# Design review: a minibinder for the Nocardia Rieske subunit

The target is the Rieske iron-sulfur subunit of the cytochrome bc1 complex from Nocardia, an electron carrier in respiration.

Target sequence: MSSHLPAPSRRVLLGTAGALAAGAATGCGSGQASDDRSAEPFTVNMADIPVGGGTVFPERATVVTQPQPGQFRAFSAICPHRGCAVTTVDDDAIICPCHGSRFRTSDGAVTNGPAEQPLEPRTITATATELRIS

The site consists mostly of loops, with a short helical stretch, and exposes proline, valine and alanine among polar groups. The binder is a 90-residue minibinder with two helices.

Starting sequence: SAILRYYRLYRIYMKPYMKHKRIMRKYGRKIQKLYYIMAKNPKKSKKFRRAARRTKKYQKKYFKVDRKKKKLVRIYQPIAQKLIYLIQHA

This is the structural model for those sequences.
């Protein structure tokens, strides 16, 4: 499954102000009513998320990506292999340092093992200049 | 050797691929600066609206270069696959 090279960047991102649409709330996180601060909603600035990359927020156990301009995604930073936190985003790859697992910035899918499951998605919504993760 | 020939072919396509990535990163940085300008100005302001319009223009430029990059991937991906196979069976 070497689909990690071509980004699934069809027309989703083309001129649709996709930043706002791409941030449409999708309640897919398991962070519903957790009692730790990683489940708490938080806000980040769009300007802090590299276009074509992402930023890890370790205090919130969350990685936020911008795979295409105006398209934002959020995932748990907890690697499903052994629970290590991902630490960096290099180009289109989210990298867990413990055993070398890699995940695609666009959907969190595994692109390199030993992890066998994707990063858990988190709900992200965009306003004009901010992203709310919940 | 076959490994060396395929390695040279792979590198021929990697040069323009890396140039496109560099150009896209440059456009991405311009978009991030424009996000910053939008964050500092009220939505009703002329500065905000101008920055939003410029963001859209740089997004278009980014996507044009991205298409060129994706065409290169189609060319070099089978070369890279063959190279991996040759190394594994050397």
């Amino acid at each position: 499954m070497s689909s990690h090279l071509p980004a699934p960047s069809r027309r989703v991102l083309l001129g649709t102000a996709g930043a706002l649409a791409a941030g449409a709330a999708t309640g897919c996180g398991s962070g519903q009513a957790s009692d730790d601060r990683s489940a708490e909603p938080f806000t980040v600035n769009m300007a802090d998320i590299p276009v074509g990359g992402g930023t890890v927020f370790p205090e919130r156990a969350t990685v936020v990506t911008q795979p295409q301009p105006g398209q934002f995604r959020a995932f748990s930073a907890i690697c499903p292999h052994r629970g290590c936190a991902v630490t960096t985003v290099d180009d289109d790859a989210i990298i867990c340092p413990c055993h070398g697992s890699r995940f695609r910035t666009s959907d969190g899918a595994v692109t390199n093992g030993p992890a066998e499951q994707p990063l858990e998605p988190r709900t992200i919504t965009a306003t004009a200049t901010e992203l709310r993760i919940s | 050797s076959a490994i060396l020939r395929y390695y040279r072919l792979y590198r021929i396509y990697m040069k323009p691929y890396m140039k496109h990535k560099r150009i896209m990163r440059k456009y991405g940085r311009k978009i991030q600066k424009l996000y910053y300008i939008m964050a500092k100005n009220p939505k009703k302001s002329k500065k905000f609206r101008r920055a939003a319009r410029r963001t859209k223009k740089y997004q278009k430029k980014y996507f044009k270069v991205d298409r060129k990059k994706k065409k290169l991937v189609r060319i070099y991906q089978p070369i890279a696959q063959k190279l991996i196979y040759l190394i594994q069976h050397a």

All structures and binding effects described here are computed predictions, with no experimental measurements behind them.

In the starting model, the binder's first helix sets Ile31, Gln32, Tyr35 and Tyr36 against a patch formed by target segments Met46 to Val51 and Gln66 to Phe72. Its second helix brings Gln59, Tyr62 and Phe63 around target Pro69. At the edges, binder Lys21 pairs with target Asp91, while binder Ala39 and Lys43 meet target Thr129 and Ala128, respectively.

Each mutant is compared with the parent sequence, meaning the best design up to that point.

## 1. D66V and R74W

Both mutations lie in the binder's second helix, where Asp66 grazes target Gln68 and Arg74 has no consistent partner. The mutant's predicted affinity for the target decreases, and the parent sequence stays.

Val66 still only grazes Gln68, Trp74 finds no lasting contact, and the binder shifts on the target. Two charges give way to hydrophobic groups that gain no packing, though the contacts do not pinpoint the cause of the loss.

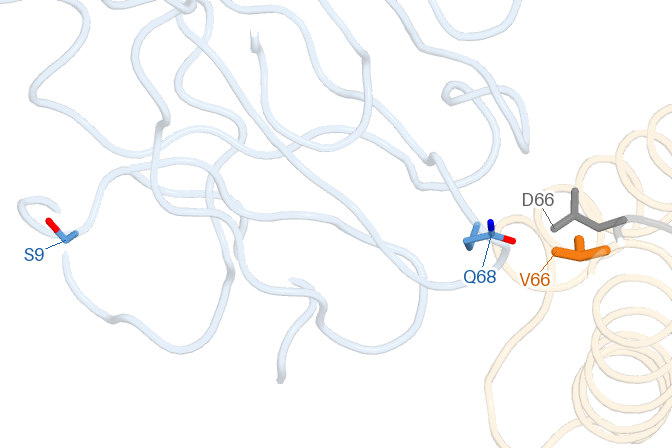
D66V near target Ser9 and Gln68, with the old side chain in gray, the new one in orange and target residues in blue. Dashes in these pictures mark polar contacts in a single prediction; a bond that most other predictions lack is treated as absent in the text.

## 2. Y62V and F63W

On the second helix, binder Tyr62 rests against target Val51 and Pro69, and binder Phe63 against target Gln68 and Pro69. This mutant is one to drop, as it is predicted to bind far worse.

No reliable bound arrangement emerges. Valine may be too short to cover the patch, or tryptophan too bulky for its place, and the two effects cannot be separated.

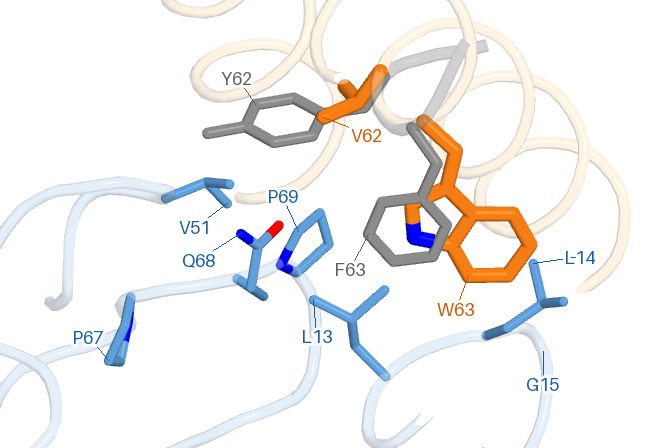
Y62V and F63W laid onto the parent's pose, with target residues including Val51, Pro67, Gln68 and Pro69.

## 3. Y35L and M38I

In the first helix, binder Tyr35 nestles against target Met46, Ala47 and Phe72 and hydrogen-bonds to Gln66 and the Gly70 backbone. Binder Met38 only brushes target Ala128 and Thr129. With Y35L and M38I, the design is predicted to rank far below the parent sequence as a binder.

The mutant cannot be placed on the target with confidence. Leucine has neither the ring nor the hydroxyl of tyrosine, making Y35L the likelier cause, although M38I may contribute.

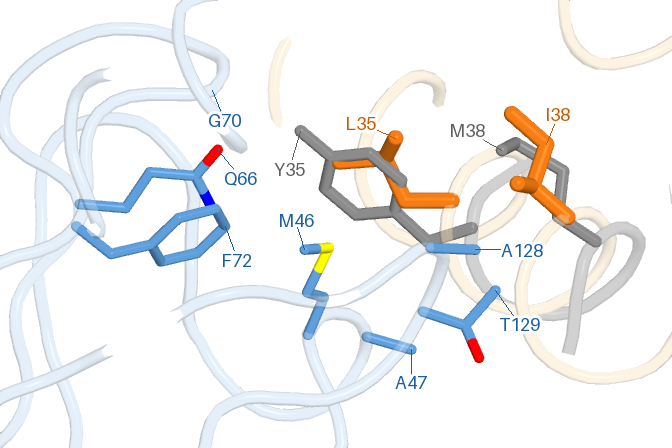
Y35L and M38I laid onto the parent's pose, among target Met46, Ala47, Gln66, Gly70, Phe72, Ala128 and Thr129.

## 4. A39Q

Binder Ala39, late in the first helix, sits against target Thr129. When it comes to A39Q, modelled binding stays about where it was, and alanine is retained.

Gln39 meets target Asn45 instead, the pose moves, and binder Tyr10 picks up target Leu5. The longer side chain seems to trade one set of contacts for another of similar value.

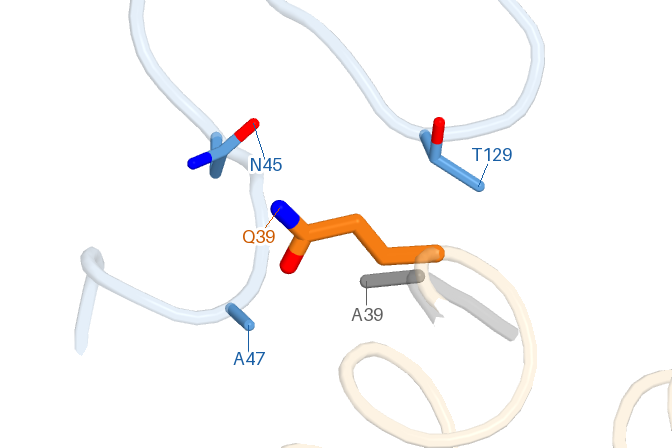
A39Q with target Asn45, Ala47 and Thr129, the parent laid onto the mutant's pose.

## 5. D66S

Binder Asp66, in marginal contact with target Gln68, now changes alone. The D66S mutant's computed binding parallels that of the parent sequence, which stays in place.

Ser66 makes no persistent contact, suggesting that the acidic group contributes little to the interface.

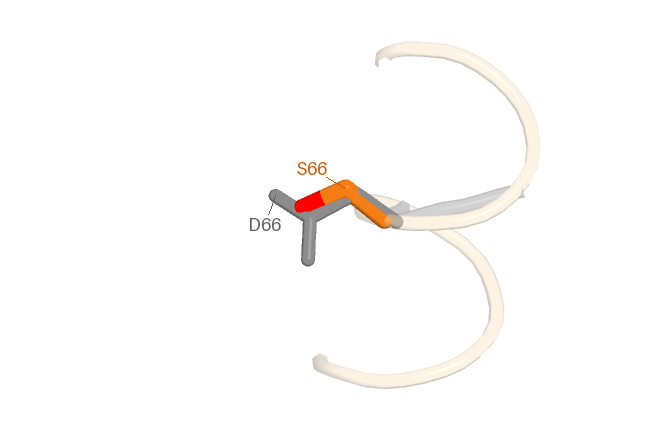
D66S, with the parent laid onto the mutant's pose and no target residue near enough to draw.

## 6. Y36R and Y76M

Binder Tyr36 in the first helix lies against target Ala47, and binder Tyr76 in the second just reaches target Leu5. For the binder carrying Y36R and Y76M, predicted association is favored over the parent sequence. Both mutations are carried forward.

Arg36 keeps the Ala47 contact, and Met76 settles against Leu5. Elsewhere, binder Tyr17 also meets Leu5, binder Lys69 hydrogen-bonds to the target Ser3 backbone, and binder Gln77 contacts target Pro6. Flexible methionine may fit the leucine better than a rigid ring does, helping to engage the target's N-terminal segment, but neither mutation can be credited alone.

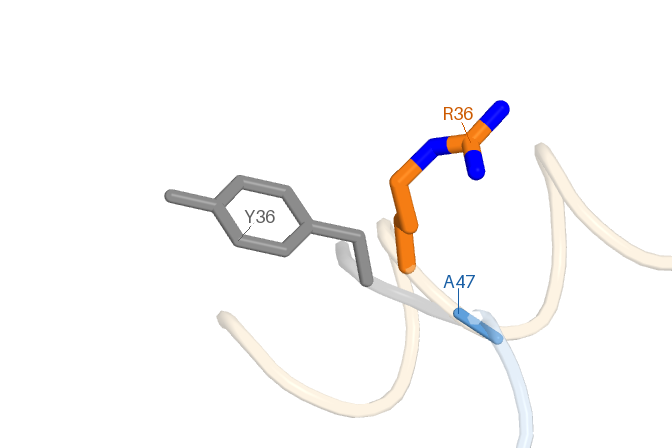
Y36R beside target Ala47.

## 7. Q32M and R74M

Binder Gln32, in the first helix, hydrogen-bonds to the backbone of target Ala47 and leans on Pro50. Binder Arg74 now skims target Met1. The mutant's predicted affinity is roughly maintained, and neither mutation is adopted.

Met32 touches target Ala47, Ile49, Pro50 and Val51, Met74 has no regular partner, and binder Arg36 loses its contact with Ala47. Broader nonpolar packing plausibly offsets the lost interactions.

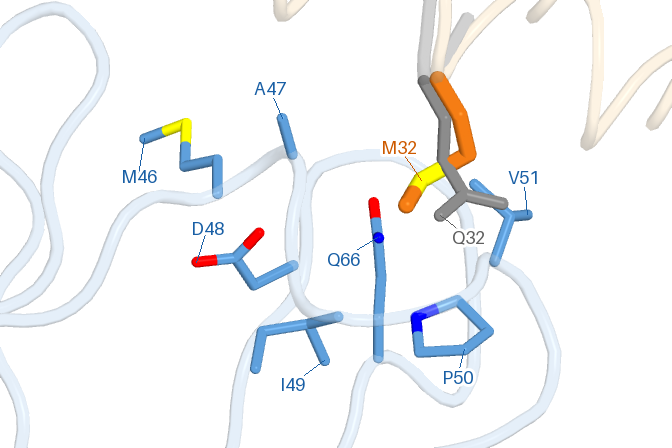
Q32M with the target stretch from Met46 to Val51, and Gln66.

## 8. I31P

Binder Ile31, within the first helix, spans target Val51 and Pro69. The I31P mutant is discarded, since it is expected to bind far worse.

Its placement on the target is uncertain. Proline lacks the backbone amide hydrogen that a helix uses, so it probably distorts this contact-rich stretch as well as removing isoleucine's hydrophobic packing.

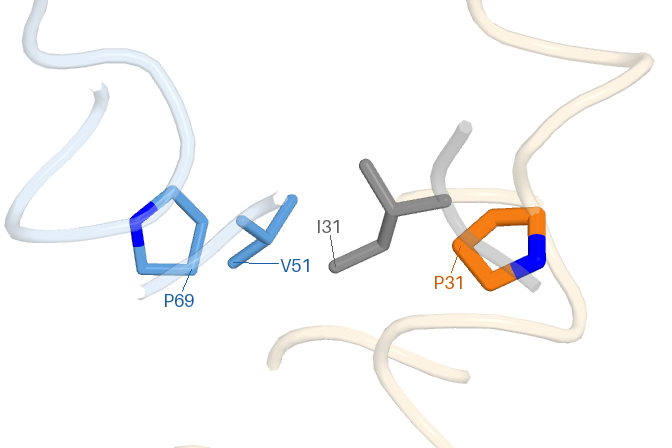
I31P laid onto the parent's pose, next to target Val51 and Pro69.

## 9. G28I and Q77L

Binder Gly28 in the first helix lies just within reach of target Val51, while binder Gln77 in the second rests on target Pro6. With G28I and Q77L, the design is expected to rank far below the parent sequence as a binder.

There is no dependable model of the complex. A branched side chain in place of glycine could collide with Val51 and hold the helix away, but an effect of Q77L cannot be excluded.

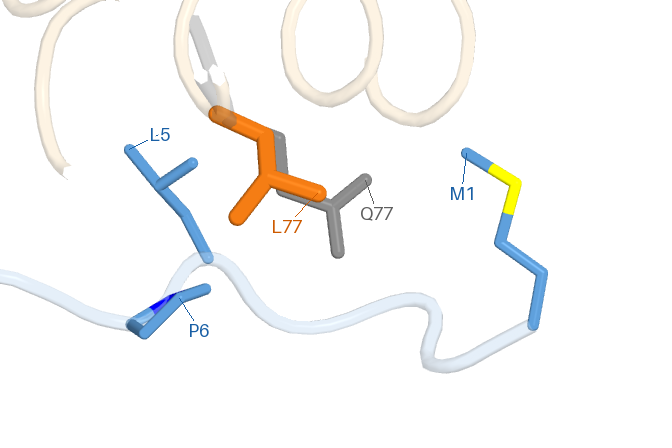
Q77L laid onto the parent's pose, with target Met1, Leu5 and Pro6.

## 10. Y62W

Binder Tyr62 covers target Val51 and Pro69 from the second helix. With Y62W, predicted binding gets better, and this mutant becomes the parent sequence.

Trp62 keeps both contacts and adds target Gln68. The larger indole ring probably covers more of this loop surface, and aromatic faces generally pair well with proline rings.

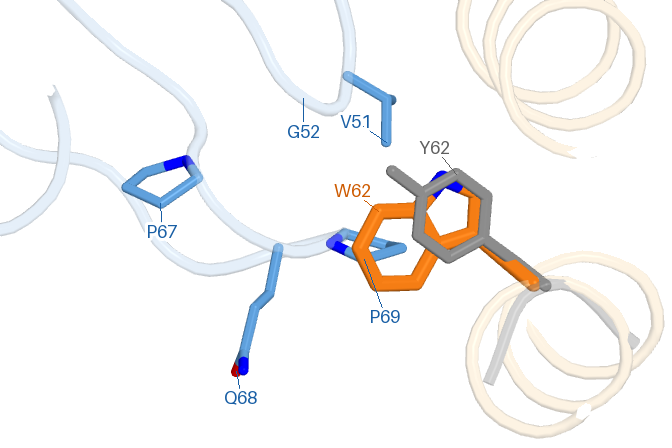
Y62W with target Val51, Gly52, Pro67, Gln68 and Pro69, the earlier binder laid onto the mutant's pose.

## 11. I84V

Binder Ile84, toward the end of the second helix, has only a glancing contact with target Pro8. The I84V mutant's modelled binding parallels that of the parent sequence, so isoleucine stays.

The shorter valine no longer holds that contact, which was apparently worth little.

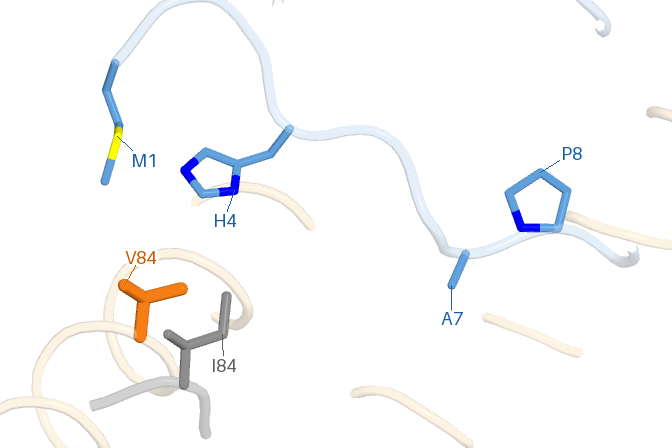
I84V with target Met1, His4, Ala7 and Pro8.

## 12. K21N and R25I

In the binder's first helix, Lys21 forms a salt bridge with target Asp91, and Arg25 lightly touches the same residue. For the binder carrying K21N and R25I, computed association is disfavored relative to the parent sequence.

Neither new side chain engages the target consistently. Removing positive charge beside the aspartate is the likely cost, though the share of each mutation is unknown.

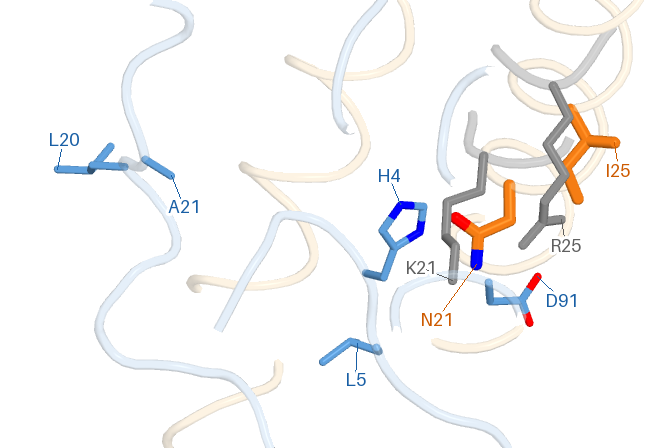
K21N and R25I with target His4, Leu5, Leu20, Ala21 and Asp91.

## 13. Y35F and W62Y

Binder Tyr35 contacts target Met46, Ala47 and Phe72 and hydrogen-bonds to Gln66, while binder Trp62 covers target Val51, Gln68 and Pro69. The mutant's predicted affinity decreases sharply, and it is set aside.

No trustworthy pose is found. W62Y merely restores the tyrosine of mutant 6, which does have a defined interface, so Y35F is the only difference between those designs. This points to the Tyr35 hydroxyl, and probably its bond to Gln66, as an anchor that the ring alone cannot replace.

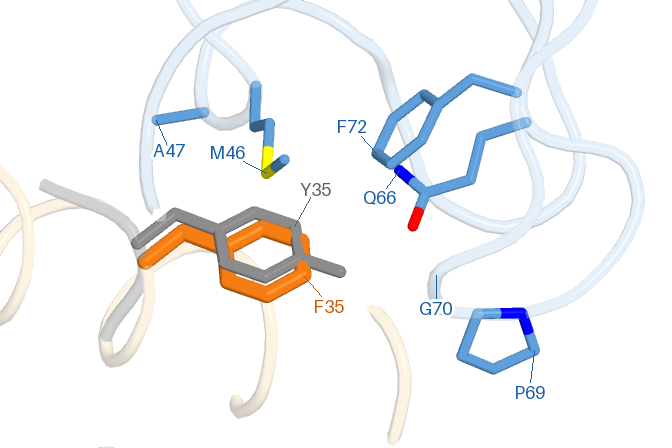
Y35F among target Met46, Ala47, Gln66, Pro69, Gly70 and Phe72.

## 14. Y7M and K21A

On the binder's first helix, Tyr7 has no stable target contact and Lys21 pairs with target Asp91. This mutant is dropped, with weaker binding predicted.

Neither Met7 nor Ala21 holds on to the target, and the binder changes position. As in mutant 12, the decline accompanies loss of the salt bridge, which supports a role for Lys21 even though it is never changed alone.

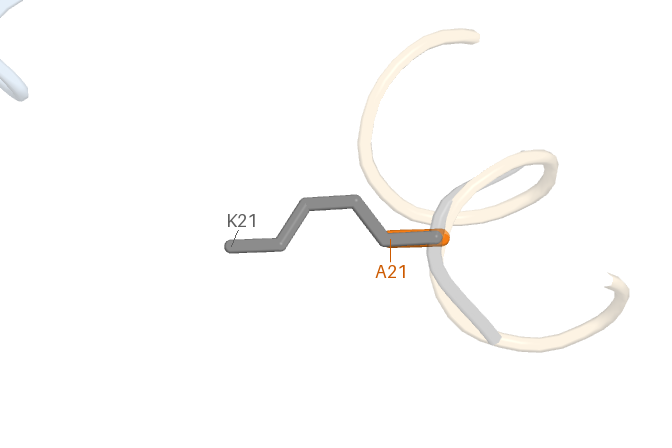
K21A, with the parent laid onto the mutant's pose and no target residue in drawing range.

## 15. Q32W

Binder Gln32 lies against target Pro50 and hydrogen-bonds to the Ala47 backbone. With Q32W, the design is predicted to fall far below the parent sequence as a binder.

The bound arrangement cannot be modelled reliably. Methionine also gives up the hydrogen bond yet is tolerated in mutant 7, so the rigid bulk of tryptophan is the more probable problem.

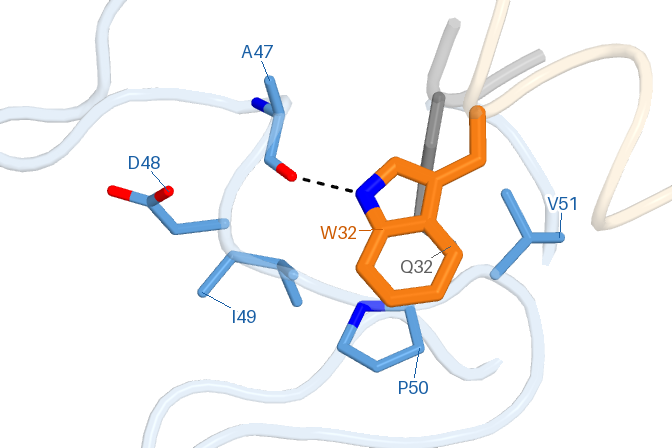
Q32W with target Ala47, Asp48, Ile49, Pro50 and Val51.

## 16. R22L

Binder Arg22, in the first helix, makes no sustained contact with the target. As for R22L, expected binding stays about where it was, and the mutation is not kept.

Leu22 is equally unengaged. Positive charge in this region seems useful mainly where it reaches a partner.

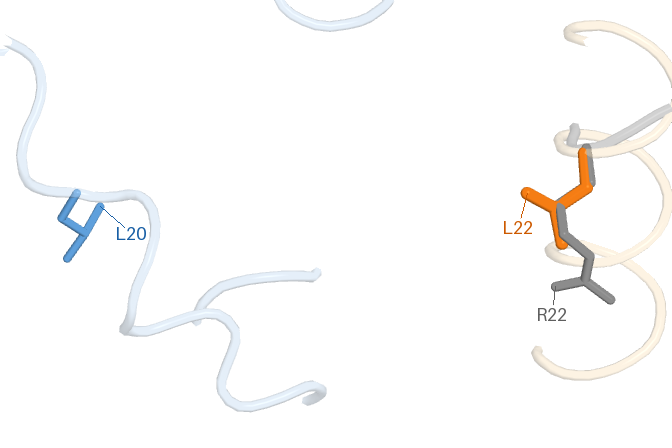
R22L near target Leu20.

## 17. Y10R

Binder Tyr10, early in the first helix, lies against target Pro8. The Y10R mutant's predicted binding roughly matches that of the parent sequence, which is retained.

Arg10 forms no lasting contact, and the pose adjusts. The contact with Pro8 appears dispensable.

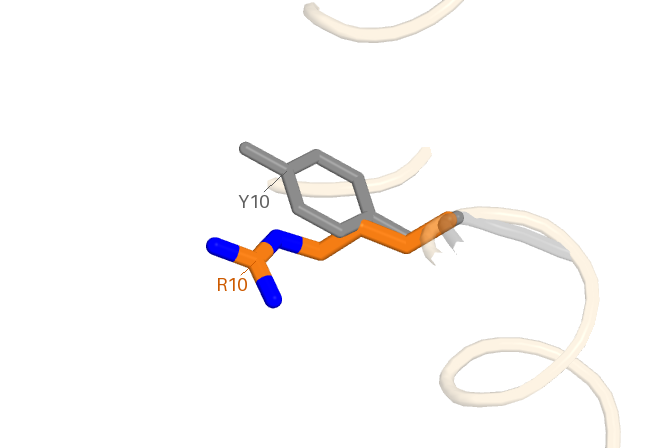
Y10R, with the parent laid onto the mutant's pose and no target residue close enough to show.

## 18. K70R

Binder Lys70, in the second helix, brushes target Ser3 and Gln68. For the binder carrying K70R, modelled association is on par with the parent sequence, so lysine stays.

Arg70 makes fuller contact with Ser3, but packing against this small polar residue seems to add little.

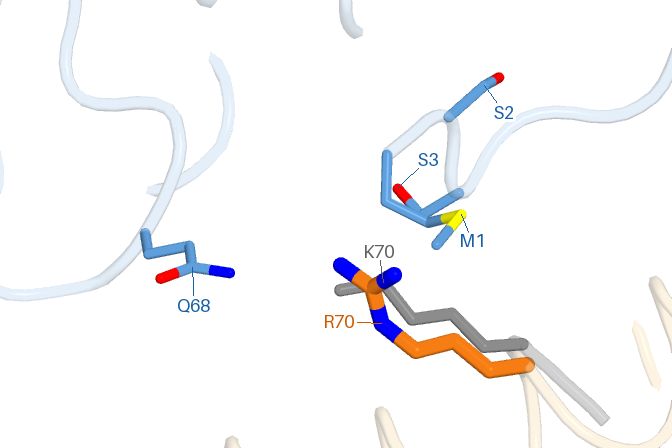
K70R with target Met1, Ser2, Ser3 and Gln68.

## The best design and what the predictions favor

The best design overall is mutant 10, which carries Y36R, Y76M and Y62W. It is predicted to bind far better than the starting design, and its interface is modelled with confidence.

Final sequence: SAILRYYRLYRIYMKPYMKHKRIMRKYGRKIQKLYRIMAKNPKKSKKFRRAARRTKKYQKKWFKVDRKKKKLVRIMQPIAQKLIYLIQHA

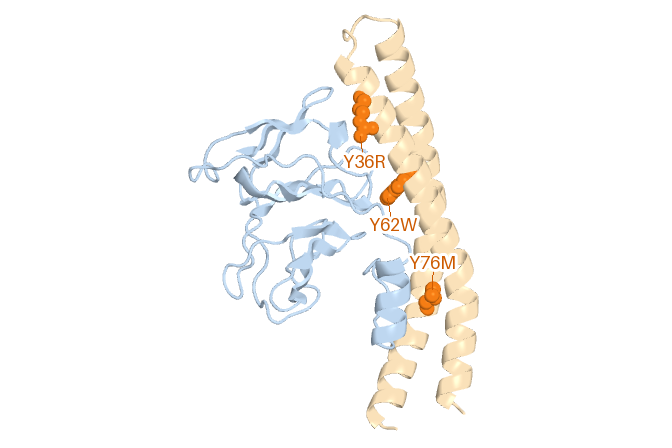
The final complex, with the target in pale blue, the binder in pale orange and side chains that differ from the start as orange spheres.

The predictions favor a core built on binder Tyr35, with its ring against target Met46, Ala47 and Phe72 and its hydroxyl available to Gln66. Next to it, target Val51 and Pro69 call for hydrophobic cover. The binder supplies this through Ile31, Phe63 and a large aromatic at position 62, where tryptophan is preferred to tyrosine. Binder position 32 suits a slender, flexible side chain such as glutamine or methionine.

Around that core, the models favor keeping binder Lys21 opposite target Asp91, and using Arg36 and Met76 together. In the final model, binder Arg36 hydrogen-bonds to the target Ala47 backbone, while binder Met76 joins Met14, Tyr17 and Val73 around target Leu5.

The predictions argue against removing the hydroxyl at binder position 35, placing proline at 31 or putting tryptophan at 32. They also disfavor Y62V with F63W, G28I with Q77L and, less severely, D66V with R74W, although these are known only as pairs. The single mutations tried at binder positions 10, 22, 39, 66, 70 and 84 leave predicted binding about the same, so these positions appear to offer the most room for variation.